# Design review: a helical minibinder for a Caldivirga sterol-binding domain protein

The starting design is a 68-residue minibinder that lays two helices against a sterol-binding domain protein from Caldivirga. Nothing is measured in the lab: the structures and the effect of each replacement are all computed.

Target sequence: MDLRYLSMSTSNDPYALIEAKVKEAEKLLSNVKGVKVFQFKGNDYEPFYVMVNNGSLTINKGIHSNPTLTIQVSGDVLAKLLNGQMDPVQAYLSGLIRLSGDLMEAMTLVSLITH

Starting design: SELTEEEIKEIIKKIRSQAKRFEKEIEKRLKKEKGMSKEERRELIAGALAIALFISAIRIISEIKKRN

The predicted pose of the binder on its target:
């Protein structure tokens, strides 16, 4: 058994996993204008949100008053997704991830990264 | 250490490739769902693609940083 995989599989704090990559992810978002707020909620972790503010990226504990998109997902599932242990498309289509809010605003972020 | 411009271009290229793959996979699976309007399908594809690409971007950044 590879000890590196054991160490990664025991990391199940999705806030920490995303926070570790915030500076790098920010460089992909330099063209994003305005404020976008992606709220994460689940029963097994403190809610947190990722805010894109005119190209700046921050991560914050708590619940934002007006999120662009709310992602309802358990911390166990989110950690597995971030660690590459679960297919994100399958998880969404199976109902493990529920989205609410402005899905077209979420796609604006994606298209700016992909174009 | 910081990502170079070459690494940023590589990340973006990989994300674009994943977007094409995910969109086709999502469309294939959603065509099996009866009673879904064209608008409902488009919104579900957009949502699934957005979260799948967000997750993939974090993982691709991690992989490229690990090489350095």
């Amino acid at each position: 058994m590879d000890l590196r995989y054991l160490s990664m599989s025991t990391s199940n704090d999705p806030y920490a996993l995303i926070e570790a990559k915030v500076k790098e992810a920010e460089k992909l978002l330099s063209n994003v204008k305005g404020v976008k707020v992606f709220q994460f909620k689940g029963n097994d972790y403190e809610p947190f949100y990722v805010m894109v503010n005119n190209g700046s990226l921050t991560i914050n504990k708590g619940i934002h008053s007006n999120p662009t998109l709310t992602i309802q997902v358990s911390g166990d599932v989110l950690a597995k997704l971030l660690n590459g242990q679960m297919d994100p498309v399958q998880a969404y289509l199976s109902g493990l991830i529920r989205l609410s809010g402005d899905l077209m605003e979420a796609m604006t972020l994606v298209s700016l990264i992909t174009h | 250490s910081e990502l170079t411009e070459e690494e940023i271009k590589e990340i973006i290229k990989k994300i674009r490739s994943q977007a094409k793959r995910f969109e086709k996979e999502i469309e294939k699976r959603l065509k099996k769902e009866k009673g879904m309007s064209k608008e409902e399908r488009r919104e579900l594809i957009a949502g699934a693609l957005a979260i799948a690409l967000f997750i993939s971007a974090i993982r691709i950044i991690s992989e490229i940083k690990k090489r350095n």

The binder's second helix makes most of the contacts, setting I51, F54, I55 and I58 against a largely hydrophobic surface that includes target I18, F40, I71, L81, L82 and I97. The first helix runs from target K27 and L28, past I113, to V89 and L93. Binder E2 and K65 form salt bridges with target K27 and E24, respectively.

## 1. R29->F

Binder R29, in the first helix, hydrogen-bonds to target Q90 and rests against L93. When R29->F is introduced, predicted binding improves greatly, and this candidate becomes the running best.

The phenylalanine keeps the L93 contact, and a nonpolar ring probably covers that leucine better than a charged side chain does. Nearby, binder E25 takes over the hydrogen bond to Q90, binder R21 forms a salt bridge with target D87, and binder F22 reaches target P88.

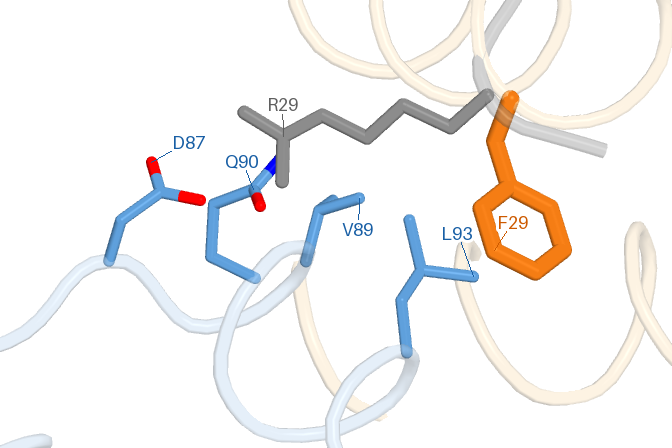
R29->F beside target D87, V89, Q90 and L93, with the old side chain gray, the new one orange and target residues blue. The close-ups each come from a single predicted structure, whose polar contacts are dashed; a bond that most other predictions lack is treated as absent in the text.

## 2. I8->A/F29->T

Binder I8 lies against target K27, and F29 against target L93. The model suggests that I8->A/F29->T leaves affinity far lower than before.

Both contacts persist, and the threonine adds a hydrogen bond to target Q90. As with the original arginine, bonding to Q90 seems a poor substitute for a ring on L93, though the smaller side chain at position 8 may share the blame.

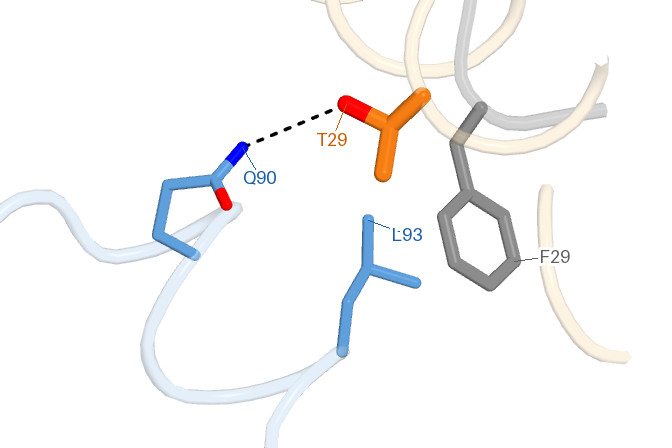
F29->T with target Q90 and L93.

## 3. E2->N/A50->I

In the running best, binder E2 has no lasting target contact, while A50 in the second helix touches target A106. For the E2->N/A50->I variant, we'd expect stronger binding than the running best's, and both replacements are carried forward.

The asparagine stays clear of the target, but the isoleucine spans target L103, A106 and M107. Fuller coverage of this hydrophobic patch is the likelier explanation, although neither replacement is tested alone.

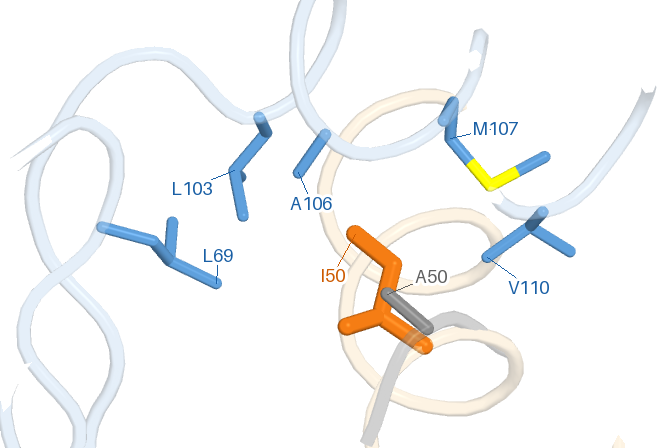
A50->I with target L69, L103, A106, M107 and V110.

## 4. F22->Q

Binder F22, in the first helix, sits on target P88 and V89. On the matter of F22->Q, predicted binding suffers badly.

Glutamine holds only V89, and the salt bridge from binder R21 to target D87 disappears. Proline and valine offer a nonpolar surface that probably suits an aromatic face much better than a polar amide.

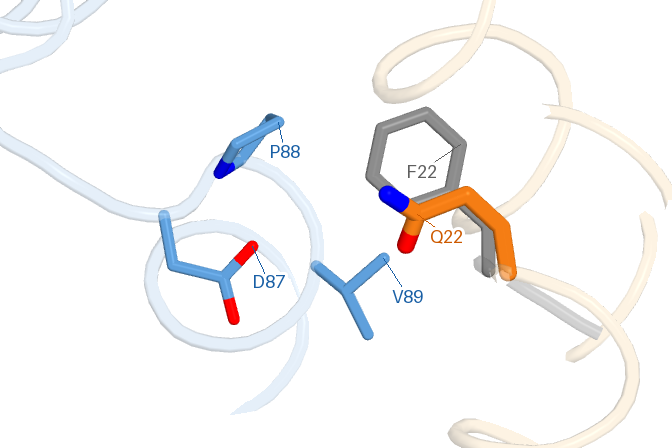
F22->Q with target D87, P88 and V89.

## 5. E25->P/I26->L

Binder E25 touches target V89 and hydrogen-bonds to Q90, despite lying near the like-charged D87. Binder I26 only grazes V89. Computed affinity following E25->P/I26->L turns out much lower.

The leucine reaches target L93, but the proline makes no stable contact, and binder F22 loses target P88. Proline lacks the backbone NH a helix needs, so it may unsettle this whole stretch.

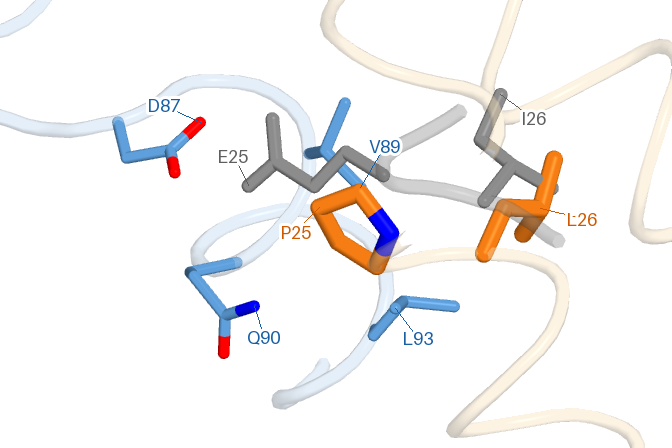
E25->P/I26->L with target D87, V89, Q90 and L93.

## 6. I8->V

Binder I8, early in the first helix, leans on target K27. All told, the I8->V variant is predicted to bind about as well as the running best, which stays as it is.

Valine makes the same contact, suggesting that isoleucine's extra carbon adds little here.

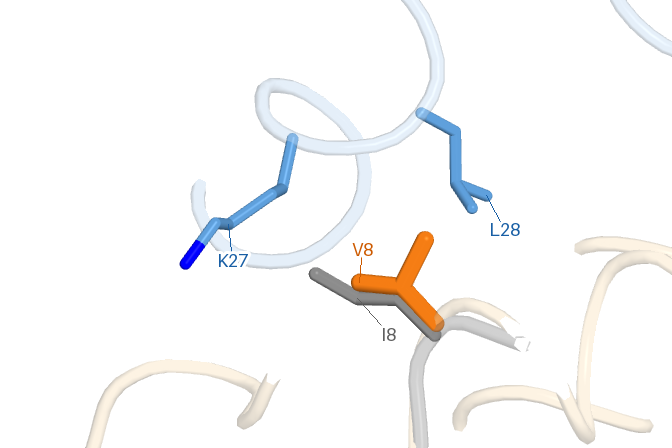
I8->V with target K27 and L28.

## 7. I15->L/A46->M

Binder I15 meets target I113, and binder A46 meets target M107. When I15->L/A46->M is introduced into the running best, predicted binding improves, and the pair is kept.

Leucine preserves the I113 contact, while methionine extends across target L103, M104 and M107. Its long, flexible side chain plausibly fills out the patch that binder I50 already occupies, one helical turn away. The two replacements' shares cannot be separated.

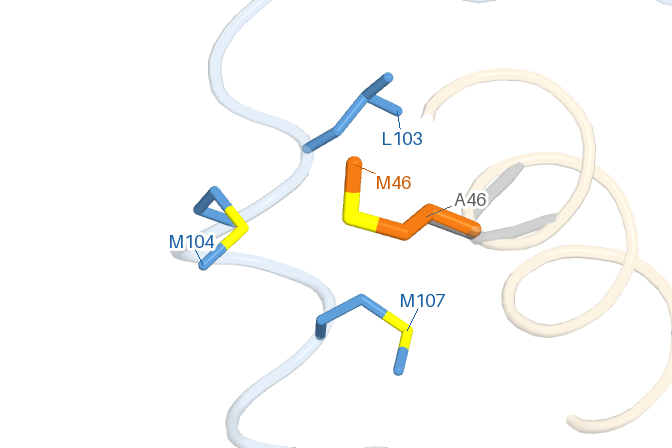
A46->M with target L103, M104 and M107.

## 8. R16->I/S62->R

Binder R16 lies against target I113 and hydrogen-bonds to its backbone, while binder S62 just brushes target K21. The model suggests that R16->I/S62->R leaves affinity lower than before.

The isoleucine touches target T114 but cannot make a side-chain hydrogen bond, and binder L15 loses I113 too. The new arginine bonds to the backbone of target L82, but also lies against the positively charged K21. Either the loosened hold on I113 or charge repulsion could be responsible.

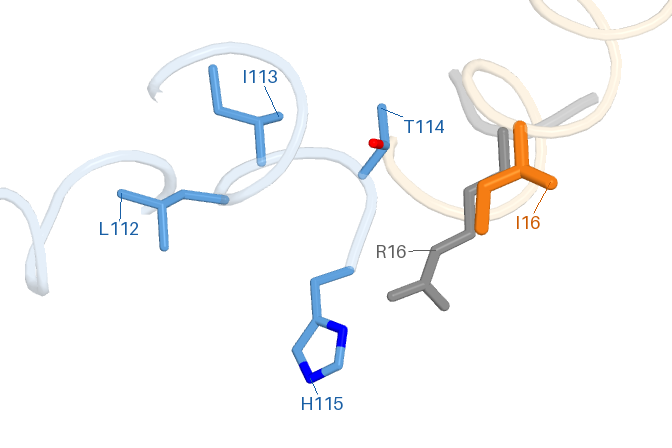
R16->I with target L112, I113, T114 and H115.

## 9. F22->Q

In the running best, now carrying L15 and M46, binder F22 still covers target P88 and V89. For the F22->Q variant, we'd expect far weaker binding than the running best's.

This time the glutamine has no stable contact, and binder E25 loses target V89 and Q90. The ring appears to steady its neighbors as well as supplying contacts of its own.

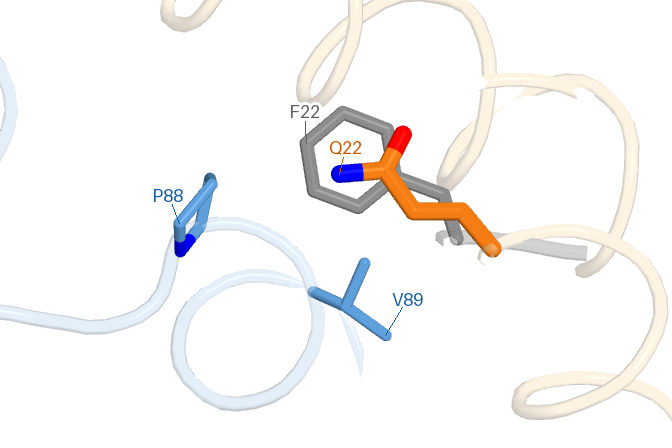
F22->Q with target P88 and V89.

## 10. I8->V/R59->L

Binder I8 touches target K27, and R59 in the second helix lies along target L82 and G84. On the matter of I8->V/R59->L, predicted binding is essentially unaffected, so the running best stands.

The valine skims target K27 and L28, and the leucine settles on N83 and G84. Since I8->V alone was also neutral, position 59 probably does not need its positive charge.

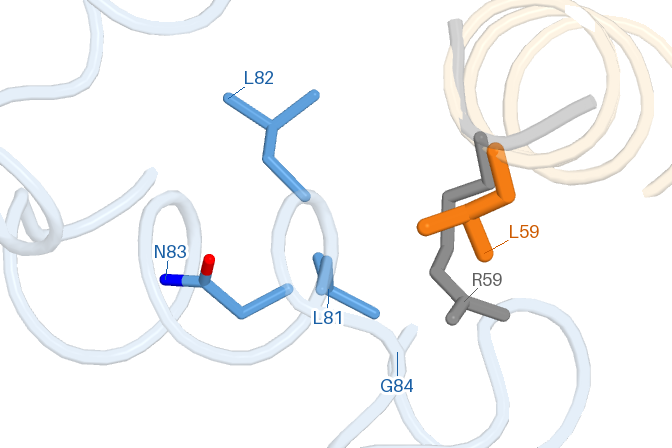
R59->L with target L81, L82, N83 and G84.

## 11. A52->G

Binder A52, in the second helix, touches target P88. Computed affinity following A52->G turns out about the same, and the replacement is not kept.

Glycine makes only faint contact with target P88 and V89, while binder R59 gains hydrogen bonds to the backbone of target L81 and M86. Either the methyl group matters little or those bonds offset its loss.

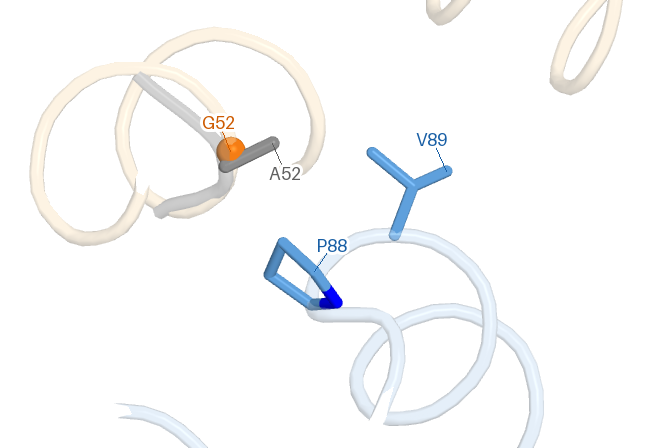
A52->G with target P88 and V89.

## 12. G47->A/L53->F

Binder G47 lies just within reach of target Y92, L99 and L103, and binder L53 lightly touches V110 and T114. All told, the G47->A/L53->F variant is predicted to bind more weakly.

The alanine presses on target Y92 and L103, and the phenylalanine on V110, I113 and T114. Meanwhile binder L15, F54 and I55 lose target I113, I18 and L82, respectively. The added bulk may prop the binder away from its established contacts.

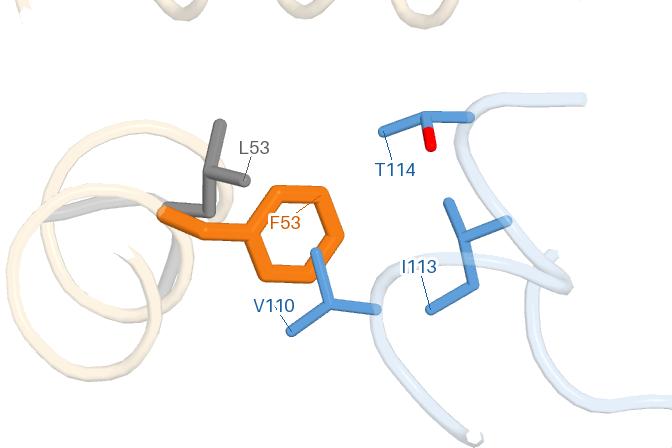
L53->F with target V110, I113 and T114.

## 13. F29->W/F54->L

Binder F29 covers target L93, while binder F54 reaches target I18 and F40. When F29->W/F54->L is introduced into the running best, predicted binding declines.

Tryptophan retains L93, but leucine gives up both of F54's partners and touches target V110 instead. Lost aromatic packing at position 54 is a plausible cause, though the larger ring at 29 may also cost something.

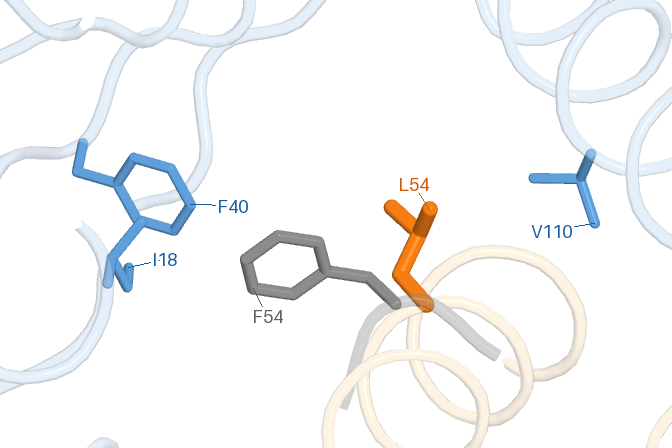
F54->L with target I18, F40 and V110.

## 14. E43->T/F54->V

Binder E43 rests on target L103, and binder F54 on I18 and F40. The model suggests that E43->T/F54->V leaves affinity far lower than before.

Threonine only grazes target Y92 and L103, and valine meets target F38 in place of I18 and F40. Binder L3, I8 and I11 also lose contacts. Neither smaller residue at 54 reproduces the ring's packing, and two beta-branched replacements may also weaken the helix.

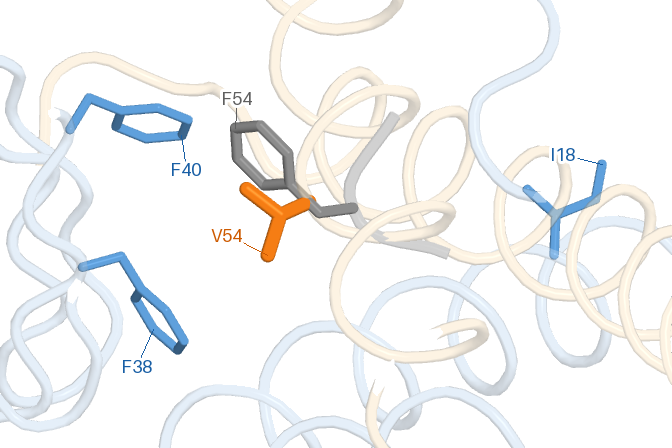
F54->V with target I18, F38 and F40.

## 15. N2->L/L44->P

Binder N2 has no settled target contact, and L44 in the second helix touches target L93. For the N2->L/L44->P variant, we'd expect weaker binding than the running best's.

The leucine only brushes target K27, and the proline trades L93 for slight contact with Y92. Binder M46 also loses target L103, which would fit a helix distorted by proline.

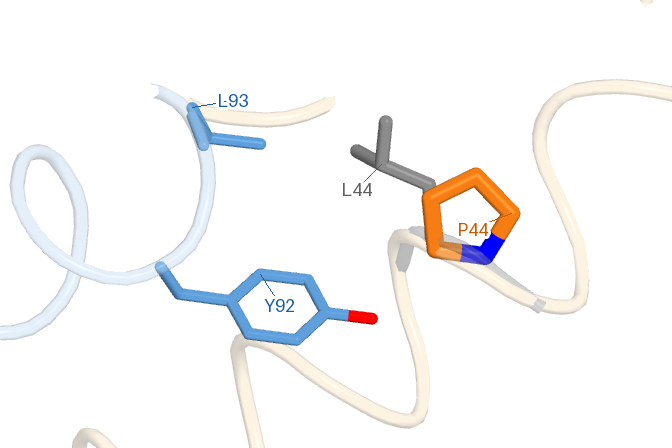
L44->P with target Y92 and L93.

## 16. I61->S/K65->A

Late in the second helix, binder I61 touches target K21, E24 and A25. Binder K65 touches K21 and forms a salt bridge with E24. On the matter of I61->S/K65->A, predicted binding holds roughly steady, and the running best is retained.

Serine keeps E24 and A25, and alanine still touches E24 without the salt bridge. That bridge appears dispensable, perhaps because water competes for such charges, although shifting contacts elsewhere could mask a cost.

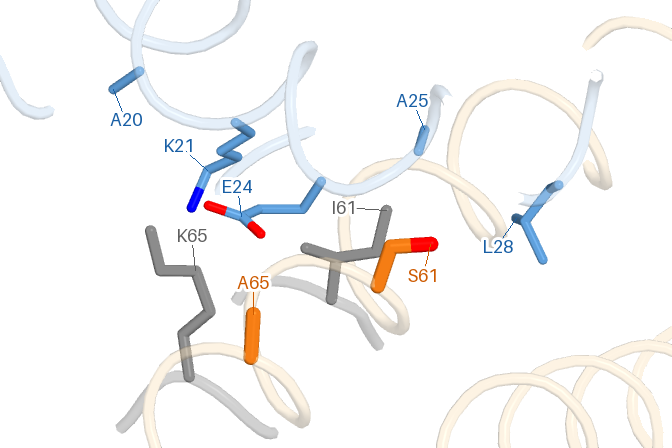
I61->S/K65->A with target A20, K21, E24, A25 and L28.

## 17. F22->M

Binder F22 bridges target P88 and V89. Computed affinity following F22->M turns out lower.

Methionine keeps V89 but misses P88. The drop is smaller than with glutamine, suggesting that hydrophobicity helps here and that a broad, flat ring helps more.

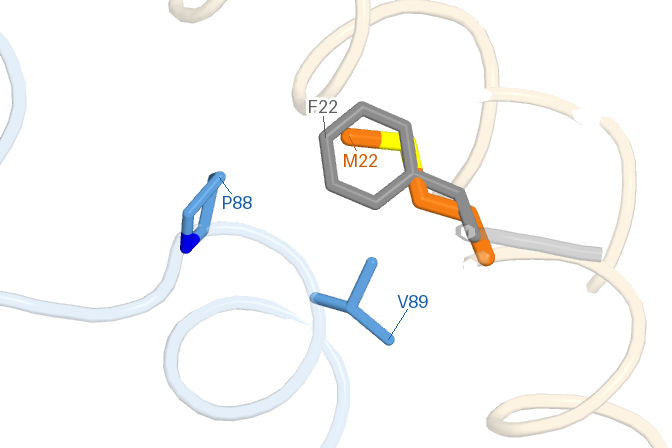
F22->M with target P88 and V89.

## 18. S1->E/G47->A

Binder S1 lightly touches target K23 and E24, and binder G47 skims Y92, L99 and L103. All told, the S1->E/G47->A variant is predicted to bind far more weakly.

The glutamate finds no stable partner. The alanine contacts all three of glycine's neighbors, but binder I51 loses target I71 and binder F54 loses target I18. Both candidates with A47 lose that I18 contact, hinting that even a methyl group keeps the helix from seating fully, though this replacement is never tested alone.

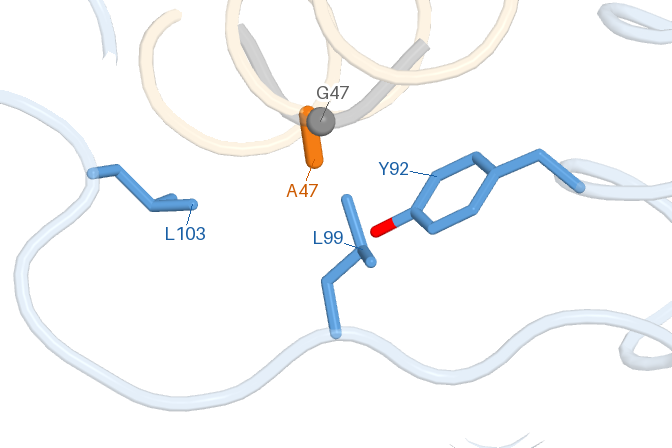
G47->A with target Y92, L99 and L103.

## The final design and what the target favors

The best design overall is candidate 7, carrying E2->N/I15->L/R29->F/A46->M/A50->I. It is predicted to bind far better than the start, and its interface is modelled with confidence.

Final design: SNLTEEEIKEIIKKLRSQAKRFEKEIEKFLKKEKGMSKEERRELIMGALIIALFISAIRIISEIKKRN

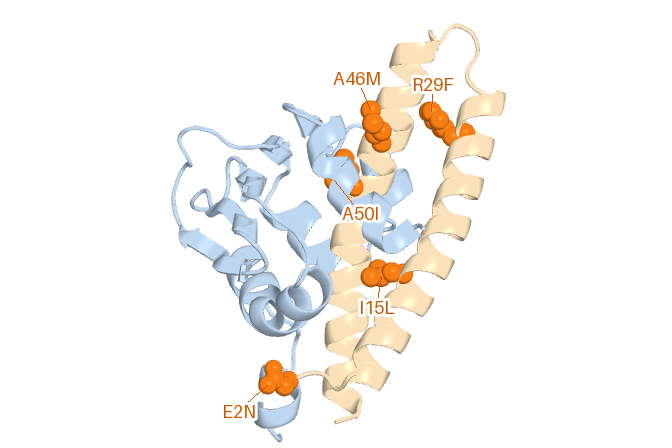
The whole final complex, with the target pale blue, the binder pale orange and side chains that differ from the start as orange spheres.

The predictions favor well-fitted hydrophobic packing. The clearest evidence is for phenylalanine at binder positions 22, over target P88 and V89, and 29, over target L93. Paired replacements also support binder F54 against target I18 and F40, and larger nonpolar side chains at 46 and 50, here methionine and isoleucine, on the patch around target L103 and M107. Binder I51, I55 and I58 complete the modelled core but remain untested. Binder R16 and E25 supply hydrogen bonds that appear worth keeping.

Binder positions 8, 52, 59, 61 and 65 tolerate the smaller or uncharged residues tried in the neutral candidates. The predictions argue against polar side chains at 22 and 29, smaller ones at 54, proline within either helix, and added bulk at 47 and perhaps 53, where new contacts come with losses in the core.